Designing a nanobody against a Microbacterium PadR family transcriptional regulator

Target sequence: MRVAHTRLSGWPCGSRRDATEDLLRVGIFSLIRICPLFRVDVMKTPSPLQFTLLTALTGRTLHGYALVEEVSTLTGQRPGVATVYAALEKLLALGWIAQTQDEIVGGRLRRYYAISETGLHVLDLEAKALAQRARRAQFKLQQVRTAGAQA

Starting nanobody, numbered sequentially along the chain: EVQLLESGGGLVQPGGSLRLSCAASGRTFSIYIMGWFRQAPGKGREFVATIRWSRGRPYYGDSVKGRFTISRDNSKNTAYLQMNSLRAEDTAVYYCAADKDPFDDVQDESGVDYWGQGTQVTVSS

Predicted structure:
């Protein structure tokens, strides 16, 4: 196994022991060192289209037309090309995705996109929040069904 | 539609410099890429450079890499081509080009949606 002499403390904020201890009671934040720059990037909530694009780019590098098709598959509705382009430009500006190696396909220069580490973190947080919302709604629906069955 | 107006062409000595401008007007919100092609006498149109309206690196034809620089001024809807170290083989009519494809950059004249009228650049000793 290669030596993992990686400086995990290379984050811009340095050590904040007092702030970390104050946040240990929150639970979910005890695993993350709190940093103003990191919190701003991580705490933003993606739009539904941004969430879908980040999902499509997880584990894959795709070009813009392939992303239009992936959004269509994931949501059941085909988005406008200009709409996907505008969303990708916002994701680039946020640093949640990056443009990767270009290649020539059919005589045109194609640009590919990949999700960044920040984008993966944003997606993970939102996916967990959505799952929790879904579980709460399902619990309430089951309460109604149980009440009706007892009548 | 979109109208493209070039300026800045002229006569220049080898090794000299020239700056071309292309102002876009009309429905410019539908354009994602601006660029330059050139046509020397008796030849087809040759790709010179492209730049996107937003974020992204510009692309250059092999014959002009390192000598030409494309840029944009978003507030003026204008693309610029800075041409340095000019050579006799750079003599051509230079055409501003614009494209509505949001993802794929045009490198072939057949994919261009809008053309300017052209401006002559002549490099002679």
């Amino acid at each position: 196994m290669r030596v993992a002499h990686t400086r995990l403390s290379g984050w811009p904020c340095g050590s904040r022991r007092d702030a970390t201890e104050d946040l240990l009671r929150v639970g979910i934040f005890s695993l993350i060192r709190i940093c103003p720059l990191f919190r701003v990037d991580v705490m933003k909530t993606p739009s539904p289209l941004q969430f879908t694009l980040l999902t499509a780019l997880t584990g894959r590098t795709l070009h813009g037309y392939a992303l239009v098709e992936e959004v269509s598959t994931l949501t059941g509705q085909r988005p406008g090309v200009a709409t996907v382009y505008a969303a990708l430009e916002k994701l680039l500006a946020l640093g949640w995705i990056a443009q990767t190696q270009d290649e020539i396909v059919g005589g045109r220069l194609r640009r590919y996109y990949a999700i960044s580490e920040t984008g993966l973190h944003v997606l993970d947080l939102e996916a967990k929040a959505l799952a929790q919302r879904a579980r709460r709604a399902q619990f309430k629906l089951q309460q109604v069904r149980t009440a009706g069955a007892q009548a | 539609e979109v109208q493209l107006l070039e300026s800045g062409g002229g006569l220049v000595q080898p090794g000299g410099s020239l700056r071309l401008s292309c102002a876009a007007s009309g429905r410019t919100f539908s354009i994602y890429i601006m660029g330059w092609f050139r046509q020397a006498p008796g030849k087809g149109r040759e790709f010179v450079a492209t730049i996107r309206w937003s974020r992204g690196r510009p692309y250059y034809g092999d014959s002009v890499k390192g000598r030409f620089t494309i840029s944009r001024d978003n507030s003026k809807n204008t693309a610029y081509l800075q041409m340095n170290s000019l050579r006799a083989e750079d003599t051509a009519v230079y055409y501003c080009a614009a494209d509505k494809d949001p993802f794929d950059d045009v490198q072939d004249e057949s994919g261009v949606d809008y053309w300017g009228q052209g401006t002559q650049v002549t490099v002679s000793s």

All structures and binding effects described here were predicted by computation rather than measured.

1. Relative to the starting design, S54D was predicted to disfavor complex formation. In the binder's CDR2, S54 had hydrogen-bonded to the target's helical residues Y85 and E89. The variant could not be placed reliably, but an aspartate beside E89 would plausibly be repelled. The starting sequence remained the working design.

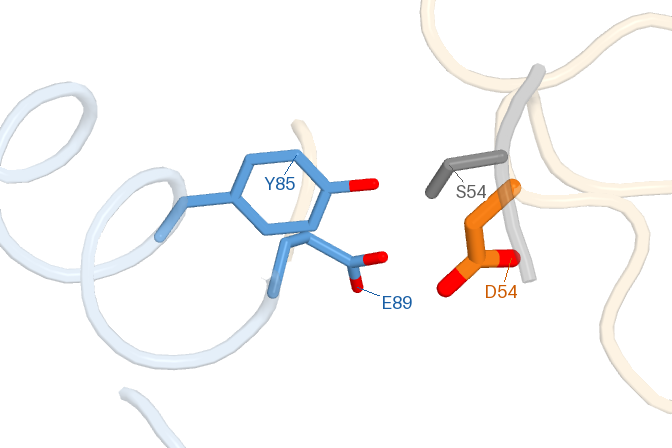
S54D overlaid on the earlier pose near target Y85 and E89, with the old side chain gray, the new one orange and target residues blue. Throughout, dashed lines are the polar contacts of just the one model drawn; the discussion ignores those that don't recur across predictions.

2. P102Y: predicted binding deteriorated versus the working design. This CDR3 proline had rested against target V81 and Y85. Tyrosine is larger and constrains the backbone less, so crowding or a looser loop may have been responsible, although no dependable model emerged to show either.

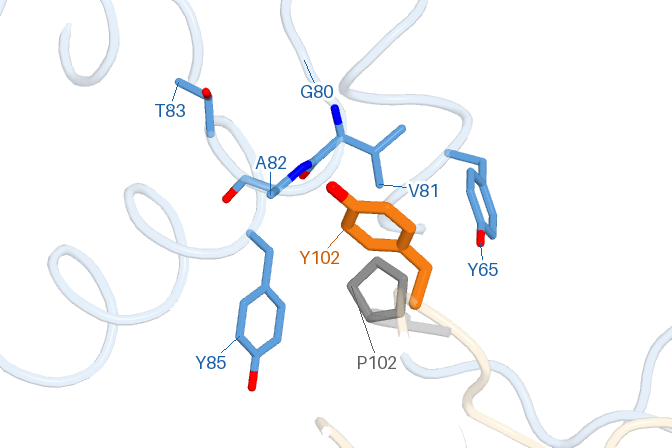
P102Y overlaid on the earlier pose, with target Y65, V81, A82 and Y85.

3. With R52Y, the binder was expected to grip the target less well. R52 in CDR2 had lain against target R111, so the substitution removed a close pairing of positive charges. Any relief was apparently outweighed, perhaps because a rigid ring fitted less well than a flexible arginine. The variant's position was uncertain.

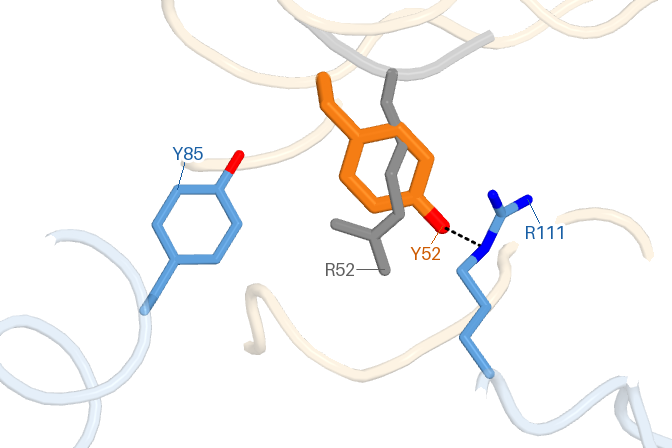
R52Y beside target Y85 and R111.

4. For the G56K/Y59R variant, computed affinity fell. In CDR2, G56 had only grazed target Q99 and R111, while Y59 had hydrogen-bonded to target D102 and leaned on L109 and R111. Adding positive charges near R111 may have been unfavorable, but the binding mode was unresolved and neither substitution could be blamed individually.

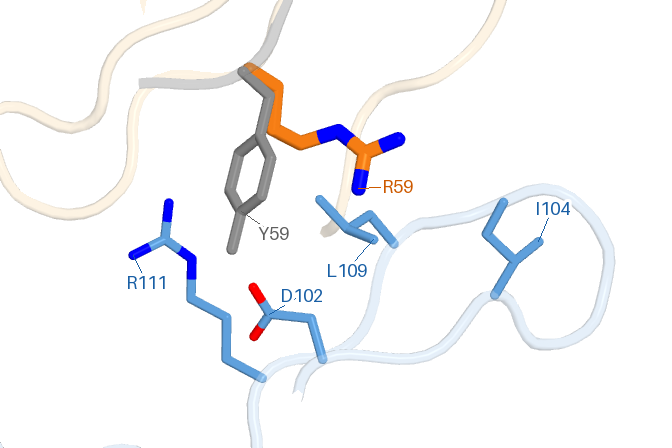
Y59R overlaid on the earlier pose, with target D102, I104, L109 and R111.

5. Modelled binding after Y32L deteriorated. Y32 in CDR1 had sat against the target's Y85. Leucine kept a hydrophobic side chain but gave up the flat ring and hydroxyl, which may have suited that neighbor better. No trustworthy arrangement of the complex was found.

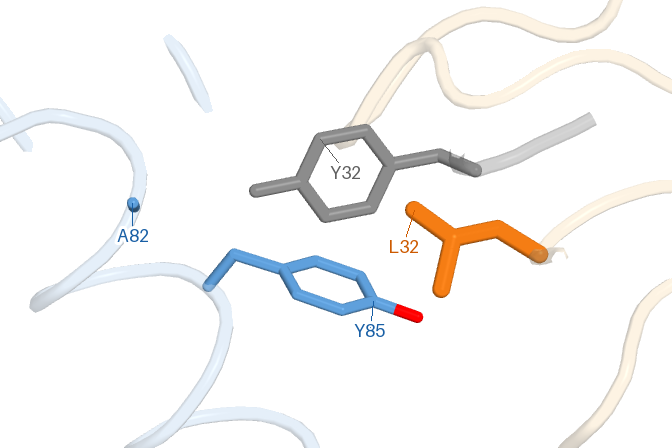
Y32L beside target A82 and Y85.

6. The Y32W variant was predicted to bind less tightly than the working design. Tryptophan offered target Y85 a larger ring, yet it also failed to yield a convincing complex. Together with step 5, this suggested that tyrosine's particular shape or hydroxyl mattered more than hydrophobicity or aromaticity alone.

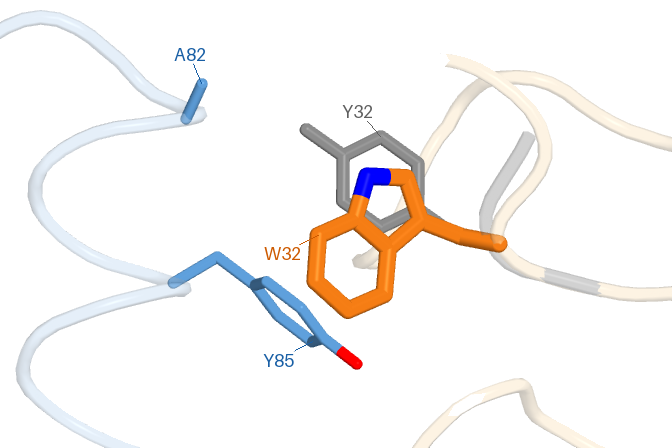
Y32W overlaid on the earlier pose, with target A82 and Y85.

7. Relative to the working design, D105Y seemed to disfavor complex formation in the predictions. D105 in CDR3 had contacted the target's strand residue L109, shared a backbone hydrogen bond with it and formed a salt bridge with target R111. Tyrosine removed the charge and added bulk that might have disturbed the backbone pairing, though its placement was unclear.

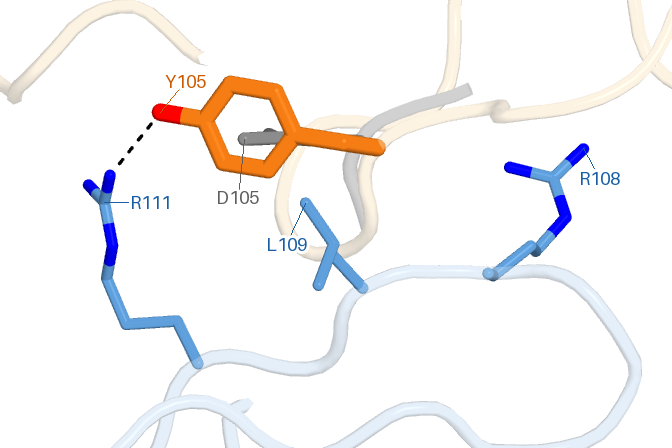
D105Y beside target R108, L109 and R111.

8. D101G/D104S: computed binding weakened versus the working design. In CDR3, D101 had hydrogen-bonded to target Y65 and formed a salt bridge with target R108. D104 had touched both residues, with a backbone hydrogen bond to R108 and a salt bridge to R110. Removing both acids probably left this basic patch poorly matched, but no reliable structure resulted and their separate contributions were unknown.

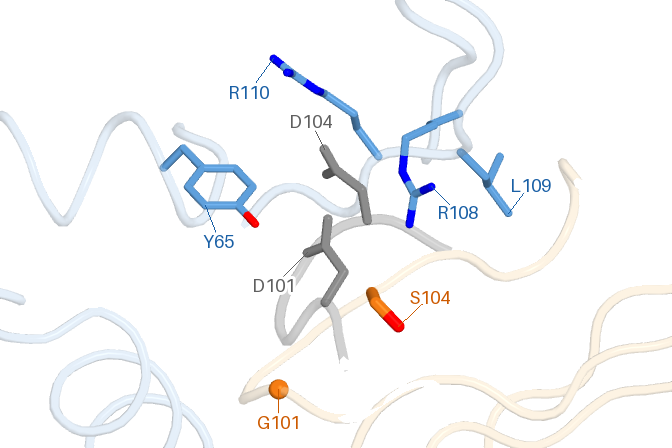
D101G/D104S overlaid on the earlier pose, with target Y65, R108, L109 and R110.

9. With Y59E, the binder's predicted grip loosened. Glutamate could in principle have paired with target R111, but it would also have faced the acidic target D102, and the variant found no well-defined position. Since arginine had also fared poorly in step 4, albeit with another substitution, the tyrosine ring may have mattered more than either charge.

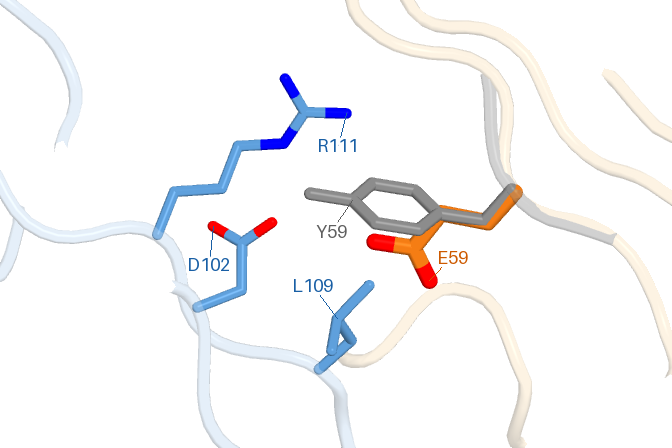
Y59E overlaid on the earlier pose, with target D102, L109 and R111.

10. For the S54K variant, predicted affinity rose, making it the working design. K54 lost serine's hydrogen bonds to target Y85 and E89 and made no persistent contact of its own. However, binder R55 gained a salt bridge with E89, and binder G111 gained a backbone hydrogen bond to target R108. The benefit may therefore have been indirect, with lysine's charge also suiting E89 better than aspartate's had.

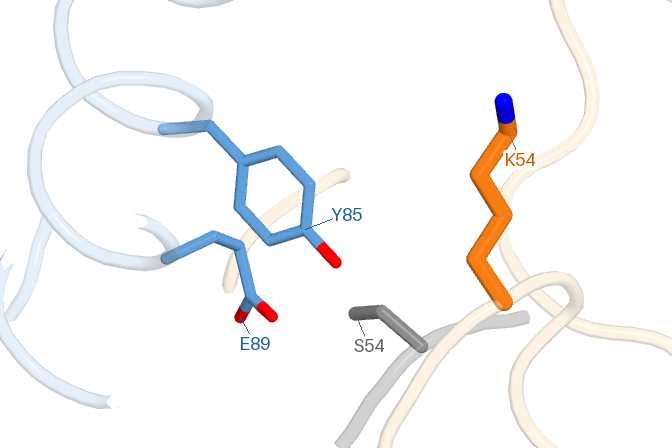
S54K beside target Y85 and E89.

11. Modelled binding after F103Y deteriorated sharply. F103 in CDR3 had nestled among target G64, Y65, V68, V81, V84, Y85 and L88, a largely hydrophobic pocket formed by helices. The variant could not be positioned with confidence. The likely difficulty was the added hydroxyl, which needs room and is costly to bury without a hydrogen-bonding partner.

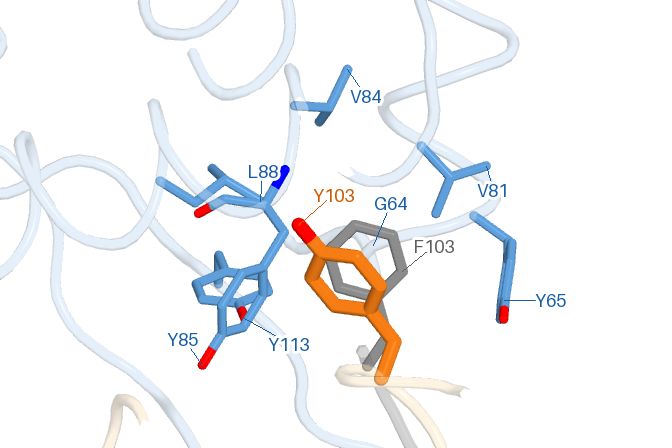
F103Y overlaid on the earlier pose, with target G64, Y65, V81, V84, Y85, L88 and Y113.

12. The G111S variant was expected to bind less tightly than the working design. This CDR3 glycine had reached target R108 through a backbone hydrogen bond. Serine has the same backbone groups but fewer accessible conformations, so it may have altered the loop's shape. The modelled complex was too uncertain to confirm this.

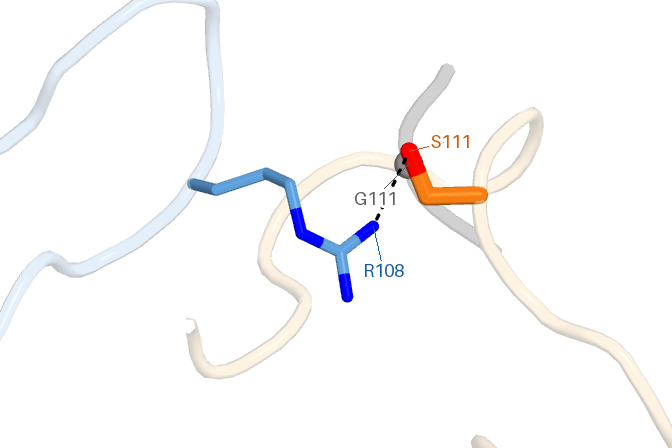
G111S beside target R108.

13. Relative to the working design, Y59E/F103Y was predicted to strongly disfavor complex formation. The pair replaced both the ring beside target D102, L109 and R111 and the ring in the hydrophobic pocket, leaving no credible binding mode. Each substitution had already been unfavorable alone, and F103Y could have accounted for a loss this large.

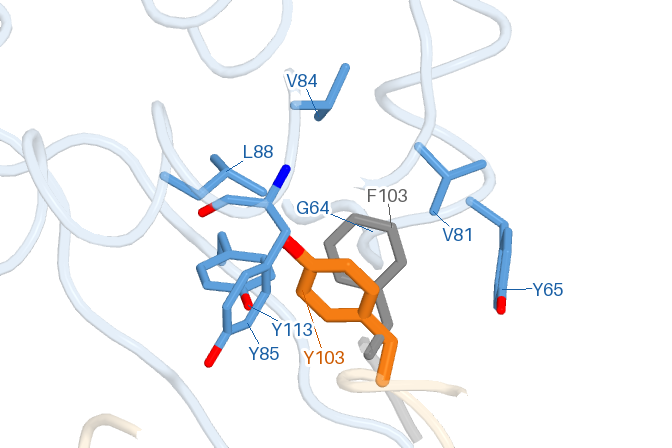
F103Y from the double variant overlaid on the earlier pose, with target G64, Y65, V81, V84, Y85, L88 and Y113.

14. Q107L: predicted binding improved, and the substitution joined S54K in the working design. Like the glutamine, this CDR3 leucine touched target I104, R108 and L109 and shared a backbone hydrogen bond with target G107, against which it now also rested. A nonpolar side chain plausibly suited I104 and L109 better. The gain came despite lost hydrogen bonds from binder Y59 to target D102 and from the binder's D104 backbone to target R108.

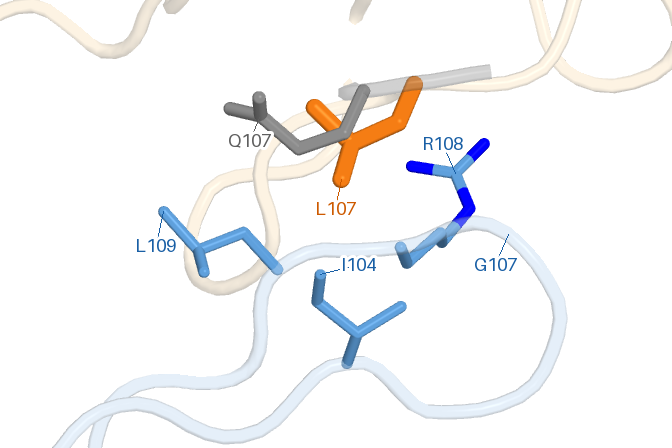
Q107L beside target I104, G107, R108 and L109.

15. With D99F/D105V, the binder was predicted to grip the target better, and both CDR3 substitutions entered the working design. Salt bridges from D99 to target R108 and from D105 to target R111 disappeared. F99 made no lasting contact, while V105 kept the backbone bond to target L109. Binder R52 gained a salt bridge with target D102 and contact with R111, and binder R55 gained a backbone hydrogen bond to R111. Meanwhile, binder D101 lost its bridge to R108, and binder F103 and L107 lost touch with target V68 and I104, respectively. Valine's compact shape and preference for strands might explain the contrast with D105Y, but neither substitution was tested alone.

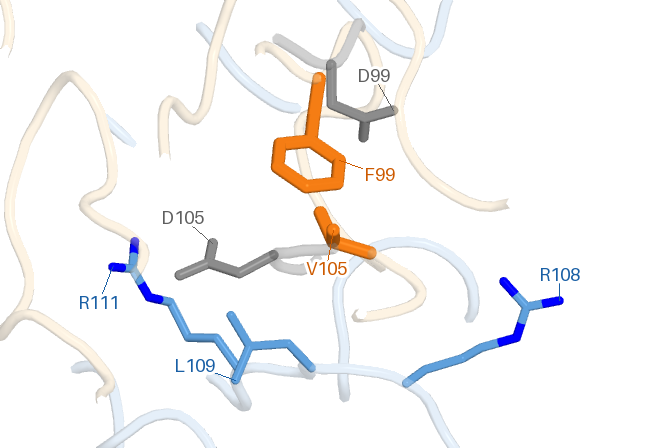
D99F/D105V with target R108, L109 and R111.

16. For the K54R/D104M variant, computed affinity fell steeply. Binder K54 had by now settled against target E89, whereas R54 only brushed Y85, E89 and R111. Binder M104 still lay against target Y65 and R108 and touched R110, but could not keep aspartate's salt bridge to it. That loss was a plausible cause, consistent with step 8, although arginine's poorer fit could also have contributed.

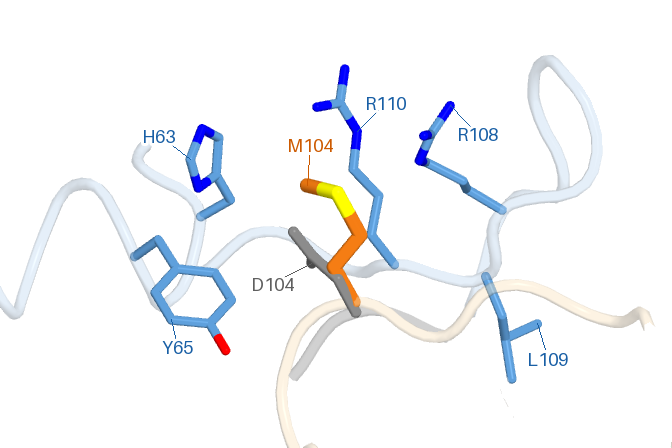
D104M with target H63, Y65, R108, L109 and R110.

17. Modelled binding after G111E deteriorated. By this stage binder G111 had no consistent contact with the target, and glutamate made none either, so contacts did not explain the result. As with serine, losing glycine's conformational freedom may have affected CDR3.

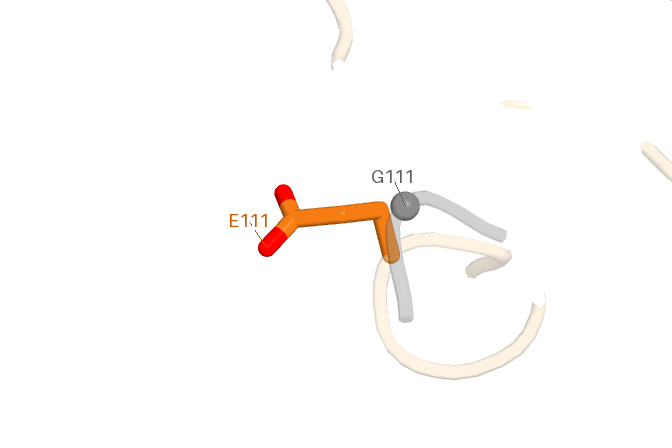
G111E, with no target residue close enough to be shown.

The best design came from step 15 and carried S54K/D99F/D105V/Q107L. It was predicted to bind far better than the starting nanobody, with moderate confidence in the modelled interface.

Final sequence: EVQLLESGGGLVQPGGSLRLSCAASGRTFSIYIMGWFRQAPGKGREFVATIRWKRGRPYYGDSVKGRFTISRDNSKNTAYLQMNSLRAEDTAVYYCAAFKDPFDVVLDESGVDYWGQGTQVTVSS

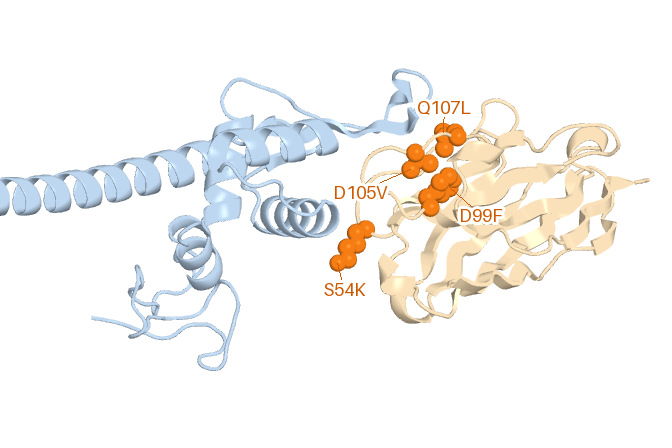
The final complex, with the target pale blue, the binder pale orange and side chains that differ from the start as orange spheres.

On the target's helices, the predictions favored phenylalanine at binder position 103 in the hydrophobic pocket, with P102 against target V81 and Y85 and tyrosine at binder position 32 beside Y85. Near target E89, they favored lysine at binder position 54, alongside the salt-bridging R55.

Along the target's strands, they favored keeping binder D104 paired with R110 and binder D101 hydrogen-bonded to the nearby helical Y65, although these acids were only replaced in combinations. Binder R52 paired with target D102, while binder Y59 and L107 supplied nonpolar surface against L109. Valine at binder position 105 preserved the backbone pairing with L109 and, together with F99, suggested that the target's arginines did not all need acidic partners.

The predictions argued most strongly against adding a hydroxyl to binder F103 and against combining K54R with D104M. They also disfavored aspartate at binder position 54, tyrosine at 52, 102 or 105, and the replacements tried for Y32, Y59 and G111.